# Fitting a nanobody to a helix-hairpin-helix domain

How does a binder hold a surface where charged side chains, hydrophobic groups and glycine-rich backbone lie side by side? Polar groups give up water when they are buried and need partners in return, while nonpolar groups need a matching shape. This site, on a helix-hairpin-helix domain-containing protein from an Ignavibacteria bacterium, poses both problems.

Target sequence: MAASEDSLKSLKVIPAEDTNTELVFEVIDINTASKEQLTGLPGVGESTAEKIISYRNNNKFRKAEDIMNVKGIGKKKFGKMKNFIKTE

Starting binder, a 122-residue nanobody: QVQLVESGGGSVQAGGSLRLSCAASGSTSNIRIMGWYRQAPGKQRELVAAINILGSTKYADFVKGRFTISRDNAKNTVYLQMNSLKPEDTAVYYCKAIKSTDDPDYDNYEYWGQGTQVTVSS

A model of the two together, with the target as the first chain:
């Protein structure tokens, strides 16, 4: 992500009311994250988090895009979460 | 549905302290972010502080060092401890919650409280 303006650089905060629908906190390792951590991702509720965990028990995510192999995570959801996930 | 109820606002002299609380009720599973926003008359609503379910926090630059956000996950409650208050902090303070969802058509749901007035007199 490009750095924000001076006053917001260190926080990466996006105003919520008018133009901001997301806040960036930390990047989640999808191979190791707990169910609770996974539900912190946009578009991932408890059911989808369980599907991610079930998938990775048999298949390591080798790159972030591999999360789209999980039922319920298509290109649109991936595009929204891609900056919040990692595989290492 | 999530309902948010703020409390702890009021009037205080400059240099004083207030502690805001926001309790979430209803369908509170999957609340991934809670935070505080404020709006002074004639100004845009602006972020004050936010905290995610893992406890990571963010603060607006104008707040740094004076306010502390925390949460009690068991009570679904977020707090804002406001110290060294200035007249410029006078505003209505709103609680916000962002809930994740499995719904393929939505990224999340956003919920707002009704706000609590904070007035800081010089």
């Amino acid at each position: 992500m490009a750095a924000s303006e001076d006053s917001l650089k260190s926080l990466k905060v996006i105003p919520a009311e008018d133009t901001n629908t997301e806040l960036v906190f930390e990047v989640i390792d999808i191979n190791t994250a707990s169910k609770e951590q996974l539900t912190g991702l946009p578009g991932v509720g408890e059911s989808t988090a369980e599907k991610i965990i079930s998938y990775r028990n048999n298949n390591k995510f080798r790159k972030a895009e591999d999360i789209m192999n999980v039922k319920g995570i298509g290109k649109k959801k991936f595009g929204k979460m891609k900056n919040f996930i990692k595989t290492e | 549905q999530v309902q948010l109820v703020e409390s702890g606002g009021g009037s205080v002299q400059a240099g004083g302290s207030l502690r805001l609380s926001c309790a979430a009720s209803g369908s509170t599973s999957n609340i991934r972010i809670m935070g505080w926003y404020r709006q002074a008359p004639g100004k845009q609503r602006e972020l004050v502080a936010a905290i995610n379910i893992l406890g990571s926090t963010k603060y607006a630059d104008f707040v740094k060092g004076r306010f502390t956000i925390s949460r009690d996950n068991a009570k679904n409650t977020v707090y804002l401890q406001m110290n060294s208050l200035k007249p410029e902090d006078t505003a209505v303070y709103y609680c916000k919650a962002i809930k994740s969802t499995d719904d393929p058509d939505y990224d999340n749901y956003e919920y707002w409280g009704q706000g609590t007035q904070v007035t800081v007199s010089s």

All structures and binding outcomes here are computed estimates, with nothing measured. Numbering runs sequentially along each chain, without an antibody scheme, and residues belong to the binder unless assigned to the target. Each round alters the working design, meaning the best one so far.

## The CDR3 loop

Round 1. D107 shares a backbone hydrogen bond with target G43 and rests against target K80, while N108 has no steady partner. Would the D107F and N108W variant hurt the binder's grip?

Prediction: No, it would improve it, and both changes enter the working design. In a shifted pose, F107 keeps the backbone bond and meets target P42, K76, K77 and K80, while W108 reaches target I14, L41 and P42. The rings probably bury nonpolar surface, including the lysines' carbon chains, though neither change can be credited alone.

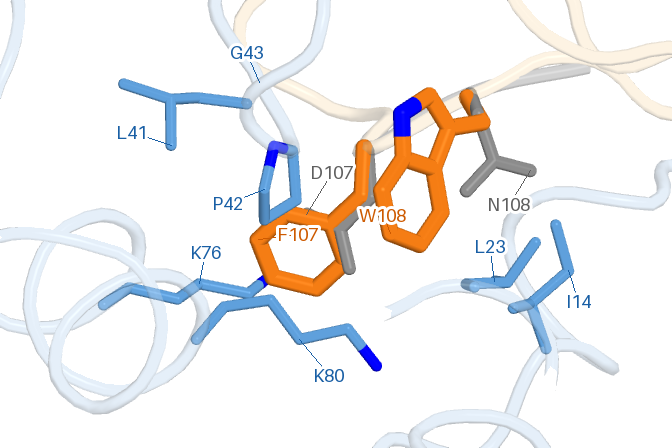
D107F and N108W near target I14, L41, P42 and K80, with old side chains in gray, new ones in orange and target residues in blue. In every panel, a dashed line is a polar contact in that particular model; the description keeps to bonds found in a majority of the models.

Round 2. D102 hydrogen-bonds to the backbone of target G45, E46, S47 and T48, and to that threonine's side chain. Does D102A strengthen the binder's hold?

Prediction: No, binding gets much weaker, and the change is dropped. No reliable bound arrangement emerges. Backbone NH groups lie exposed at the start of a helix, and aspartate likely caps them in a way alanine cannot.

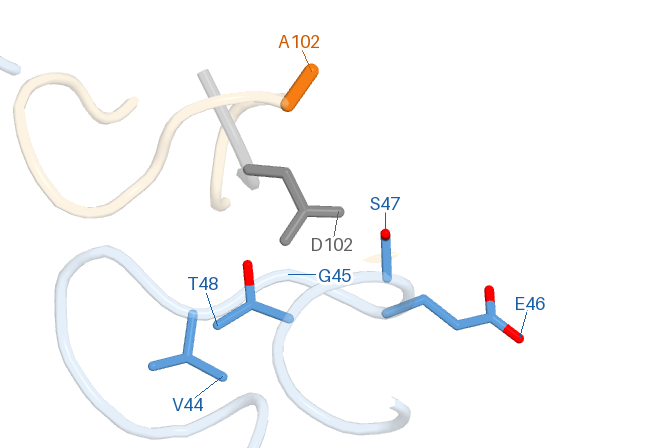
D102A overlaid on the earlier pose, beside target V44 through T48.

## CDR2 and its neighbouring loops

Round 3. L54 in CDR2 touches target Q37, and Y109 in CDR3 touches target L11. What is the binding outcome of L54E with Y109F?

Prediction: No meaningful shift, so the working design stays. The pose moves, with F109 still against target L11 and E54 only grazing target E36 and Q37. I53 loses target E36, but R32 gains a hydrogen bond to its backbone, so losses and gains may cancel.

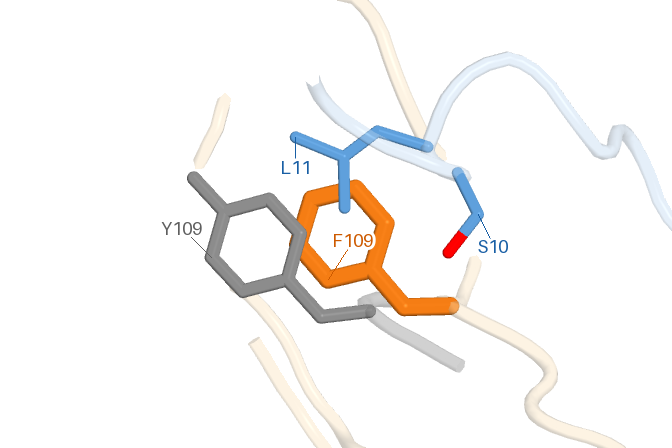
Y109F beside target S10 and L11.

Round 4. S56 in CDR2 lies against target F25. How does S56M alter the way the binder recognises the target?

Prediction: Recognition improves, and M56 is carried forward. It contacts both F25 and E26 of the target, suggesting that a long, flexible, nonpolar side chain covers this surface better than serine does.

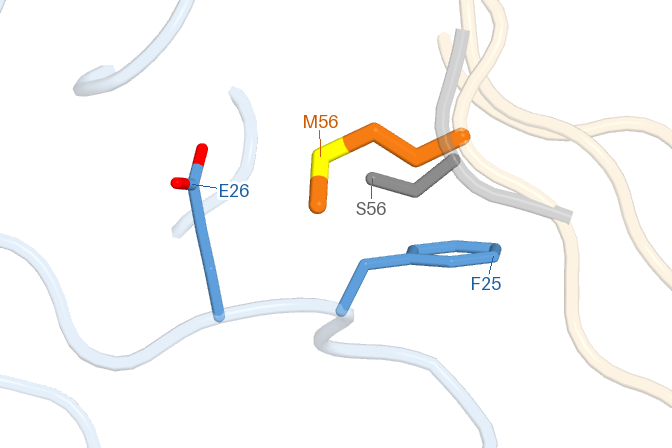
S56M beside target F25 and E26.

Round 5. I33 in CDR1 sits on target L23 and F25, while S100 in CDR3 skims target T39, V44 and G45. What impact do I33W and S100L have on binding strength?

Prediction: It decreases sharply, and neither change is kept. The variant has no dependable pose. Both replacements are larger, so crowding is plausible, but either could be responsible.

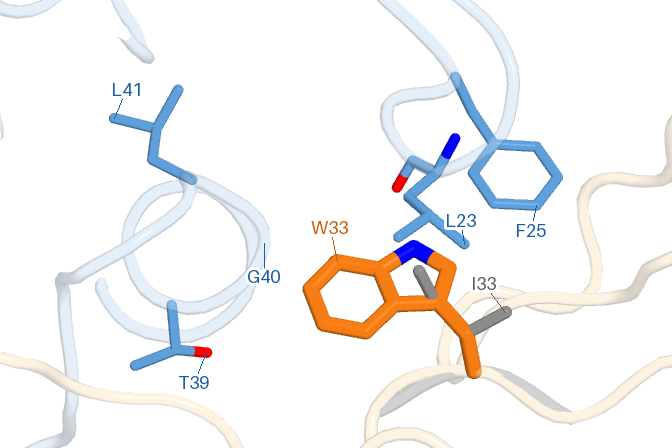
I33W overlaid on the earlier pose, near target L23, F25 and T39 through L41.

Round 6. In CDR2, L54 now only brushes target E26, E36 and Q37. K58 hydrogen-bonds to the backbone of target T21 and V24 and leans on target E22 and F25. Would L54F with K58A hurt the binder's grip?

Prediction: No, the grip should improve, and both changes join the working design. F54 settles against target E36 and Q37, while A58 makes only light contact. The pose shifts, bringing framework Y37 onto target T21 and framework L47 onto target V13, with a backbone hydrogen bond from L47 to target E22. Some contacts go, including that of N52 with target F25. The larger ring may fit better, or removing lysine may let the framework approach.

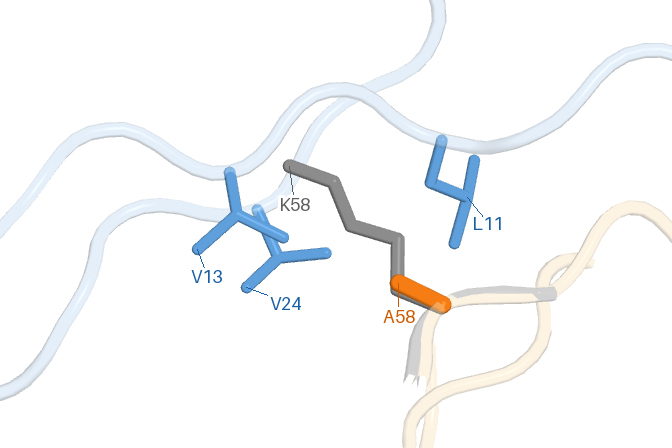
K58A near target L11, V13 and V24, with the old binder overlaid on the new pose.

Round 7. M56 now lies against target K9, L11 and E26, and A58 grazes target L11, V13 and V24. Does M56Q with A58I strengthen the binder's hold?

Prediction: No, binding gets far weaker, and the pair is discarded. The binder adopts a different pose, where Q56 touches target F25 and hydrogen-bonds to target E26, and I58 meets target L23 and F25. Polarity at 56 or bulk at 58 may disfavor the previous arrangement.

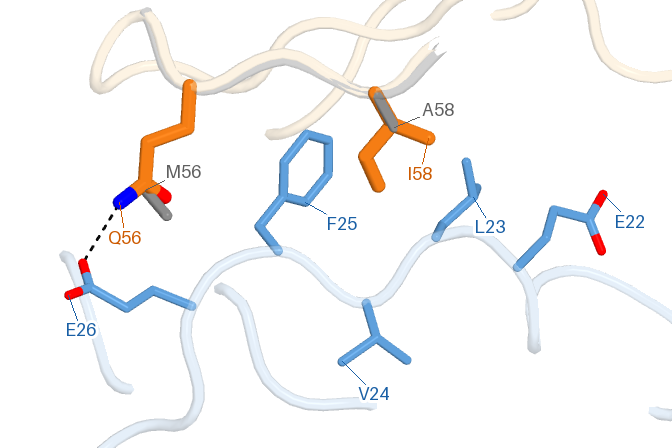
M56Q and A58I near target E22 through E26, with the old binder overlaid on the new pose.

## The CDR3 aromatics and their surroundings

Round 8. S100 rests on target T39. F107 bonds to target G43 through its backbone and lies against target K76, K77 and K80. What is the binding outcome of S100G with F107W?

Prediction: A large reduction, leaving the working design unchanged. No trustworthy pose is found. Glycine may loosen the loop, or tryptophan may be too large beside the lysines.

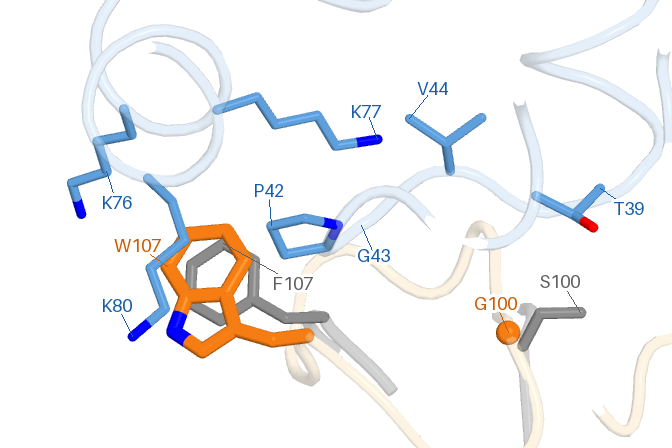
S100G and F107W with target T39, G43, K76, K77 and K80.

Round 9. F107 again starts against the three target lysines. How does F107I alone alter recognition?

Prediction: Recognition worsens greatly, so F107 stays. I107 retains the backbone bond and touches target P42, K77 and K80, but misses target K76. A flat ring probably covers the lysine chains better than a short, branched group, and new contacts by Q44 and A50 do not compensate.

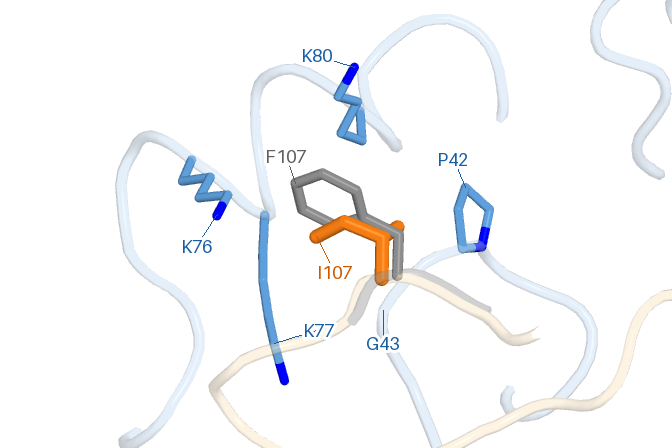
F107I among target P42, G43, K76, K77 and K80.

Round 10. I53 in CDR2 contacts target E36, and Y106 in CDR3 just reaches target G43. What impact do I53L and Y106N have on binding strength?

Prediction: It falls steeply, and both changes are dropped. L53 only skims target E36, N106 has no lasting contact, and packing is lost between L47 and target E22 and between S100 and target T39. These modest losses do not clearly explain so large a fall.

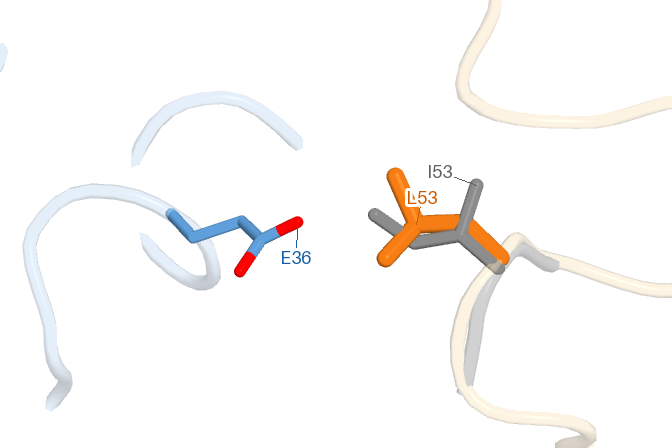
I53L beside target E36.

Round 11. In the working design, W108 nestles among target L23, F25, P42 and K80. Would W108H hurt the binder's grip?

Prediction: Yes, it would weaken binding severely, so W108 remains. H108 finds no steady partner, the pose shifts, and the framework contacts gained in round 6 disappear. The smaller, more polar ring likely cannot span this hydrophobic patch.

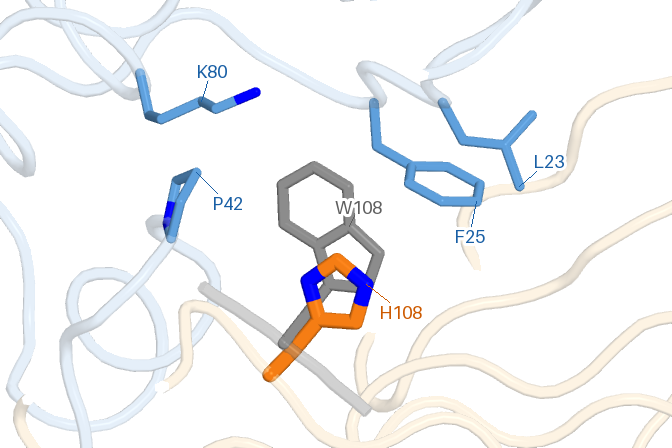
W108H near target L23, F25, P42 and K80.

Round 12. Starting from the same tryptophan on the same patch, does W108K strengthen the binder's hold?

Prediction: No, binding gets much weaker, and the change is set aside. No pose can be assigned with confidence. Lysine lacks the broad ring, and its charge probably suits neither the nonpolar surface nor nearby target K80.

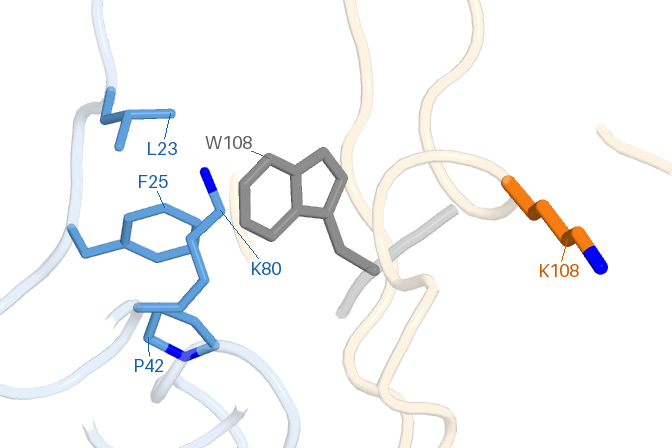
W108K overlaid on the earlier pose, near target L23, F25, P42 and K80.

## Across CDR2 and CDR3

Round 13. T57 in CDR2 shares a backbone hydrogen bond with target L11, and S100 touches target T39. What is the binding outcome of T57W with S100H?

Prediction: A large reduction, and neither is adopted. W57 contacts target E5, L8 and K9, its backbone now pairing with target L8, while H100 hydrogen-bonds to the backbone of target G40. R32 gains a salt bridge to target E26, but R32, I53 and M56 each lose a packing contact. The added bulk may create new contacts at the expense of better ones.

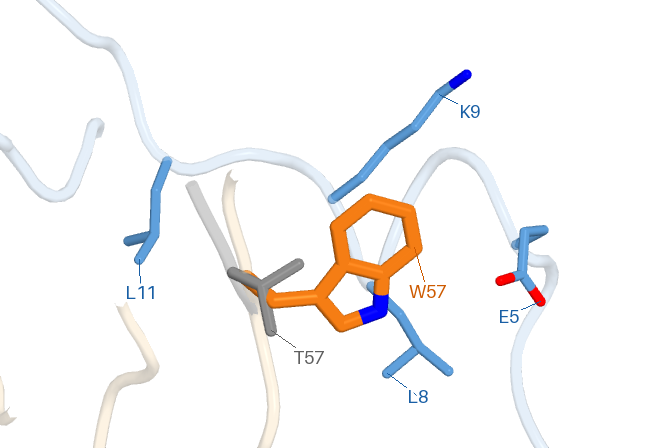
T57W beside target E5, L8, K9 and L11.

Round 14. M56 spans target K9, L11 and E26. How does M56V alter recognition?

Prediction: Recognition worsens markedly, so methionine stays. V56 touches target F25 instead, and the shifted pose gives up the framework contacts from round 6. Valine is nonpolar too, which suggests that methionine's reach and flexibility matter.

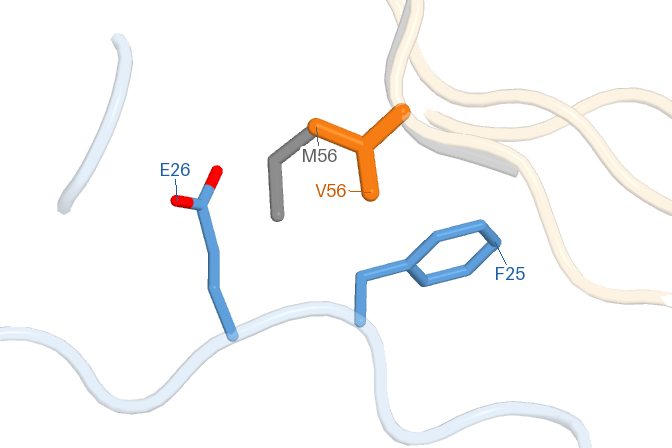
M56V near target F25 and E26, with the old binder overlaid on the new pose.

Round 15. A50 in CDR2 lightly touches target L11 and V24, and F107 lies along target K76, K77 and K80. What impact do A50S and F107Y have on binding strength?

Prediction: It decreases greatly, and the working design stands. S50 grazes target L23 and V24. Y107 keeps the backbone bond but rests only on target P42 and K80, and L47 loses contacts as the pose shifts. Each change adds a hydroxyl, and either could be costly to bury.

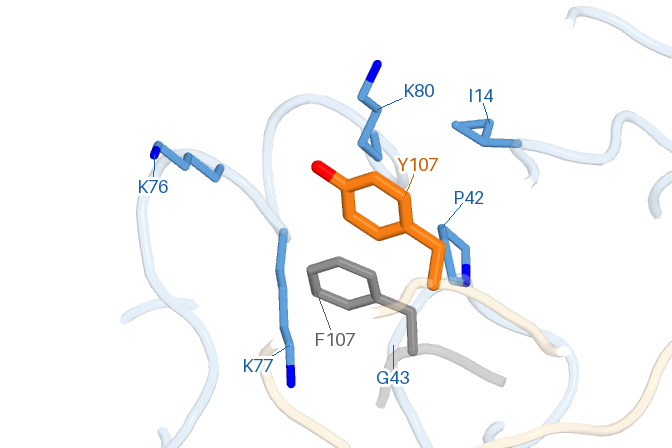
F107Y among target I14, P42, G43, K76, K77 and K80.

Round 16. D102 hydrogen-bonds to target G45 through T48, while F107 engages target G43 and the lysines. Would D102L with F107Q hurt the binder's grip?

Prediction: Yes, it would weaken binding drastically, and both changes are dropped. No credible pose results. Leucine cannot cap a helix and glutamine has no ring, so both may contribute, in line with rounds 2 and 9.

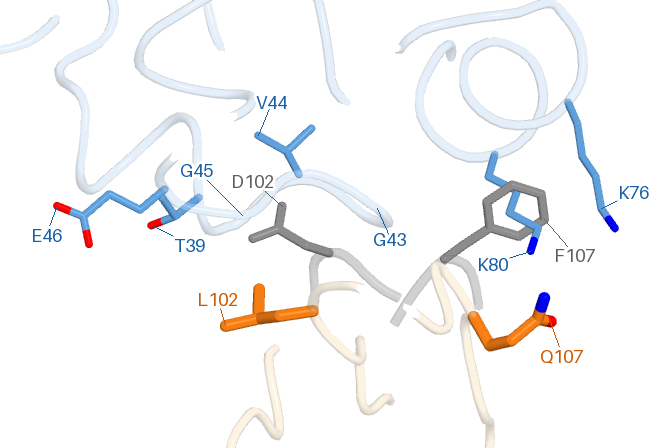
D102L and F107Q with target G43 through E46, K76 and K80.

## The whole interface

The best design is the one from round 6, carrying L54F, S56M, K58A, D107F and N108W. Its predicted binding is far better than that of the starting nanobody, and its interface is modelled with confidence.

Final sequence: QVQLVESGGGSVQAGGSLRLSCAASGSTSNIRIMGWYRQAPGKQRELVAAINIFGMTAYADFVKGRFTISRDNAKNTVYLQMNSLKPEDTAVYYCKAIKSTDDPDYFWYEYWGQGTQVTVSS

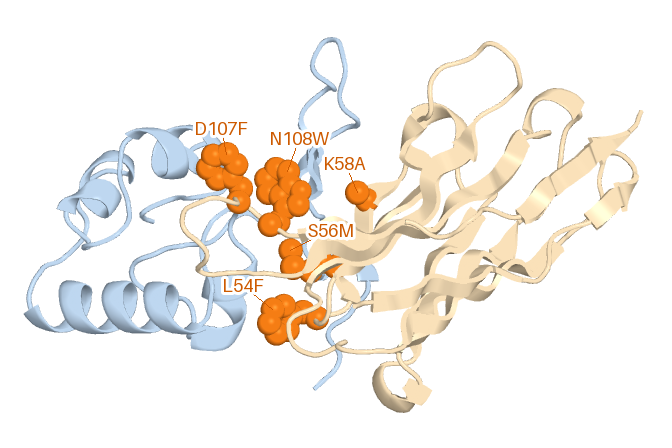
The final complex, with the target in pale blue, the binder in pale orange and side chains that differ from the start as orange spheres.

What does this target want from a binder?

In CDR3, the predictions favor aspartate at 102 to cap target G45 through T48, phenylalanine at 107 against target K76, K77 and K80, and tryptophan at 108 across target L23, F25 and P42. In CDR2, they favor a long, flexible methionine at 56, reaching target K9, L11 and E26. Single changes support each of these choices, whereas F54 and A58 are supported only as a pair. Around them, the backbones of T57, T101 and F107 hydrogen-bond to the target, and framework Y37 and L47 widen the modelled interface.

The predictions disfavor removing the carboxylate at 102, replacing the ring at 107 with a branched chain, placing smaller polar or charged groups at 108, and shortening 56. Extra bulk at 33, 57, 58 or 100, and tyrosine or tryptophan at 107, also call for caution, although each is tried only alongside another change.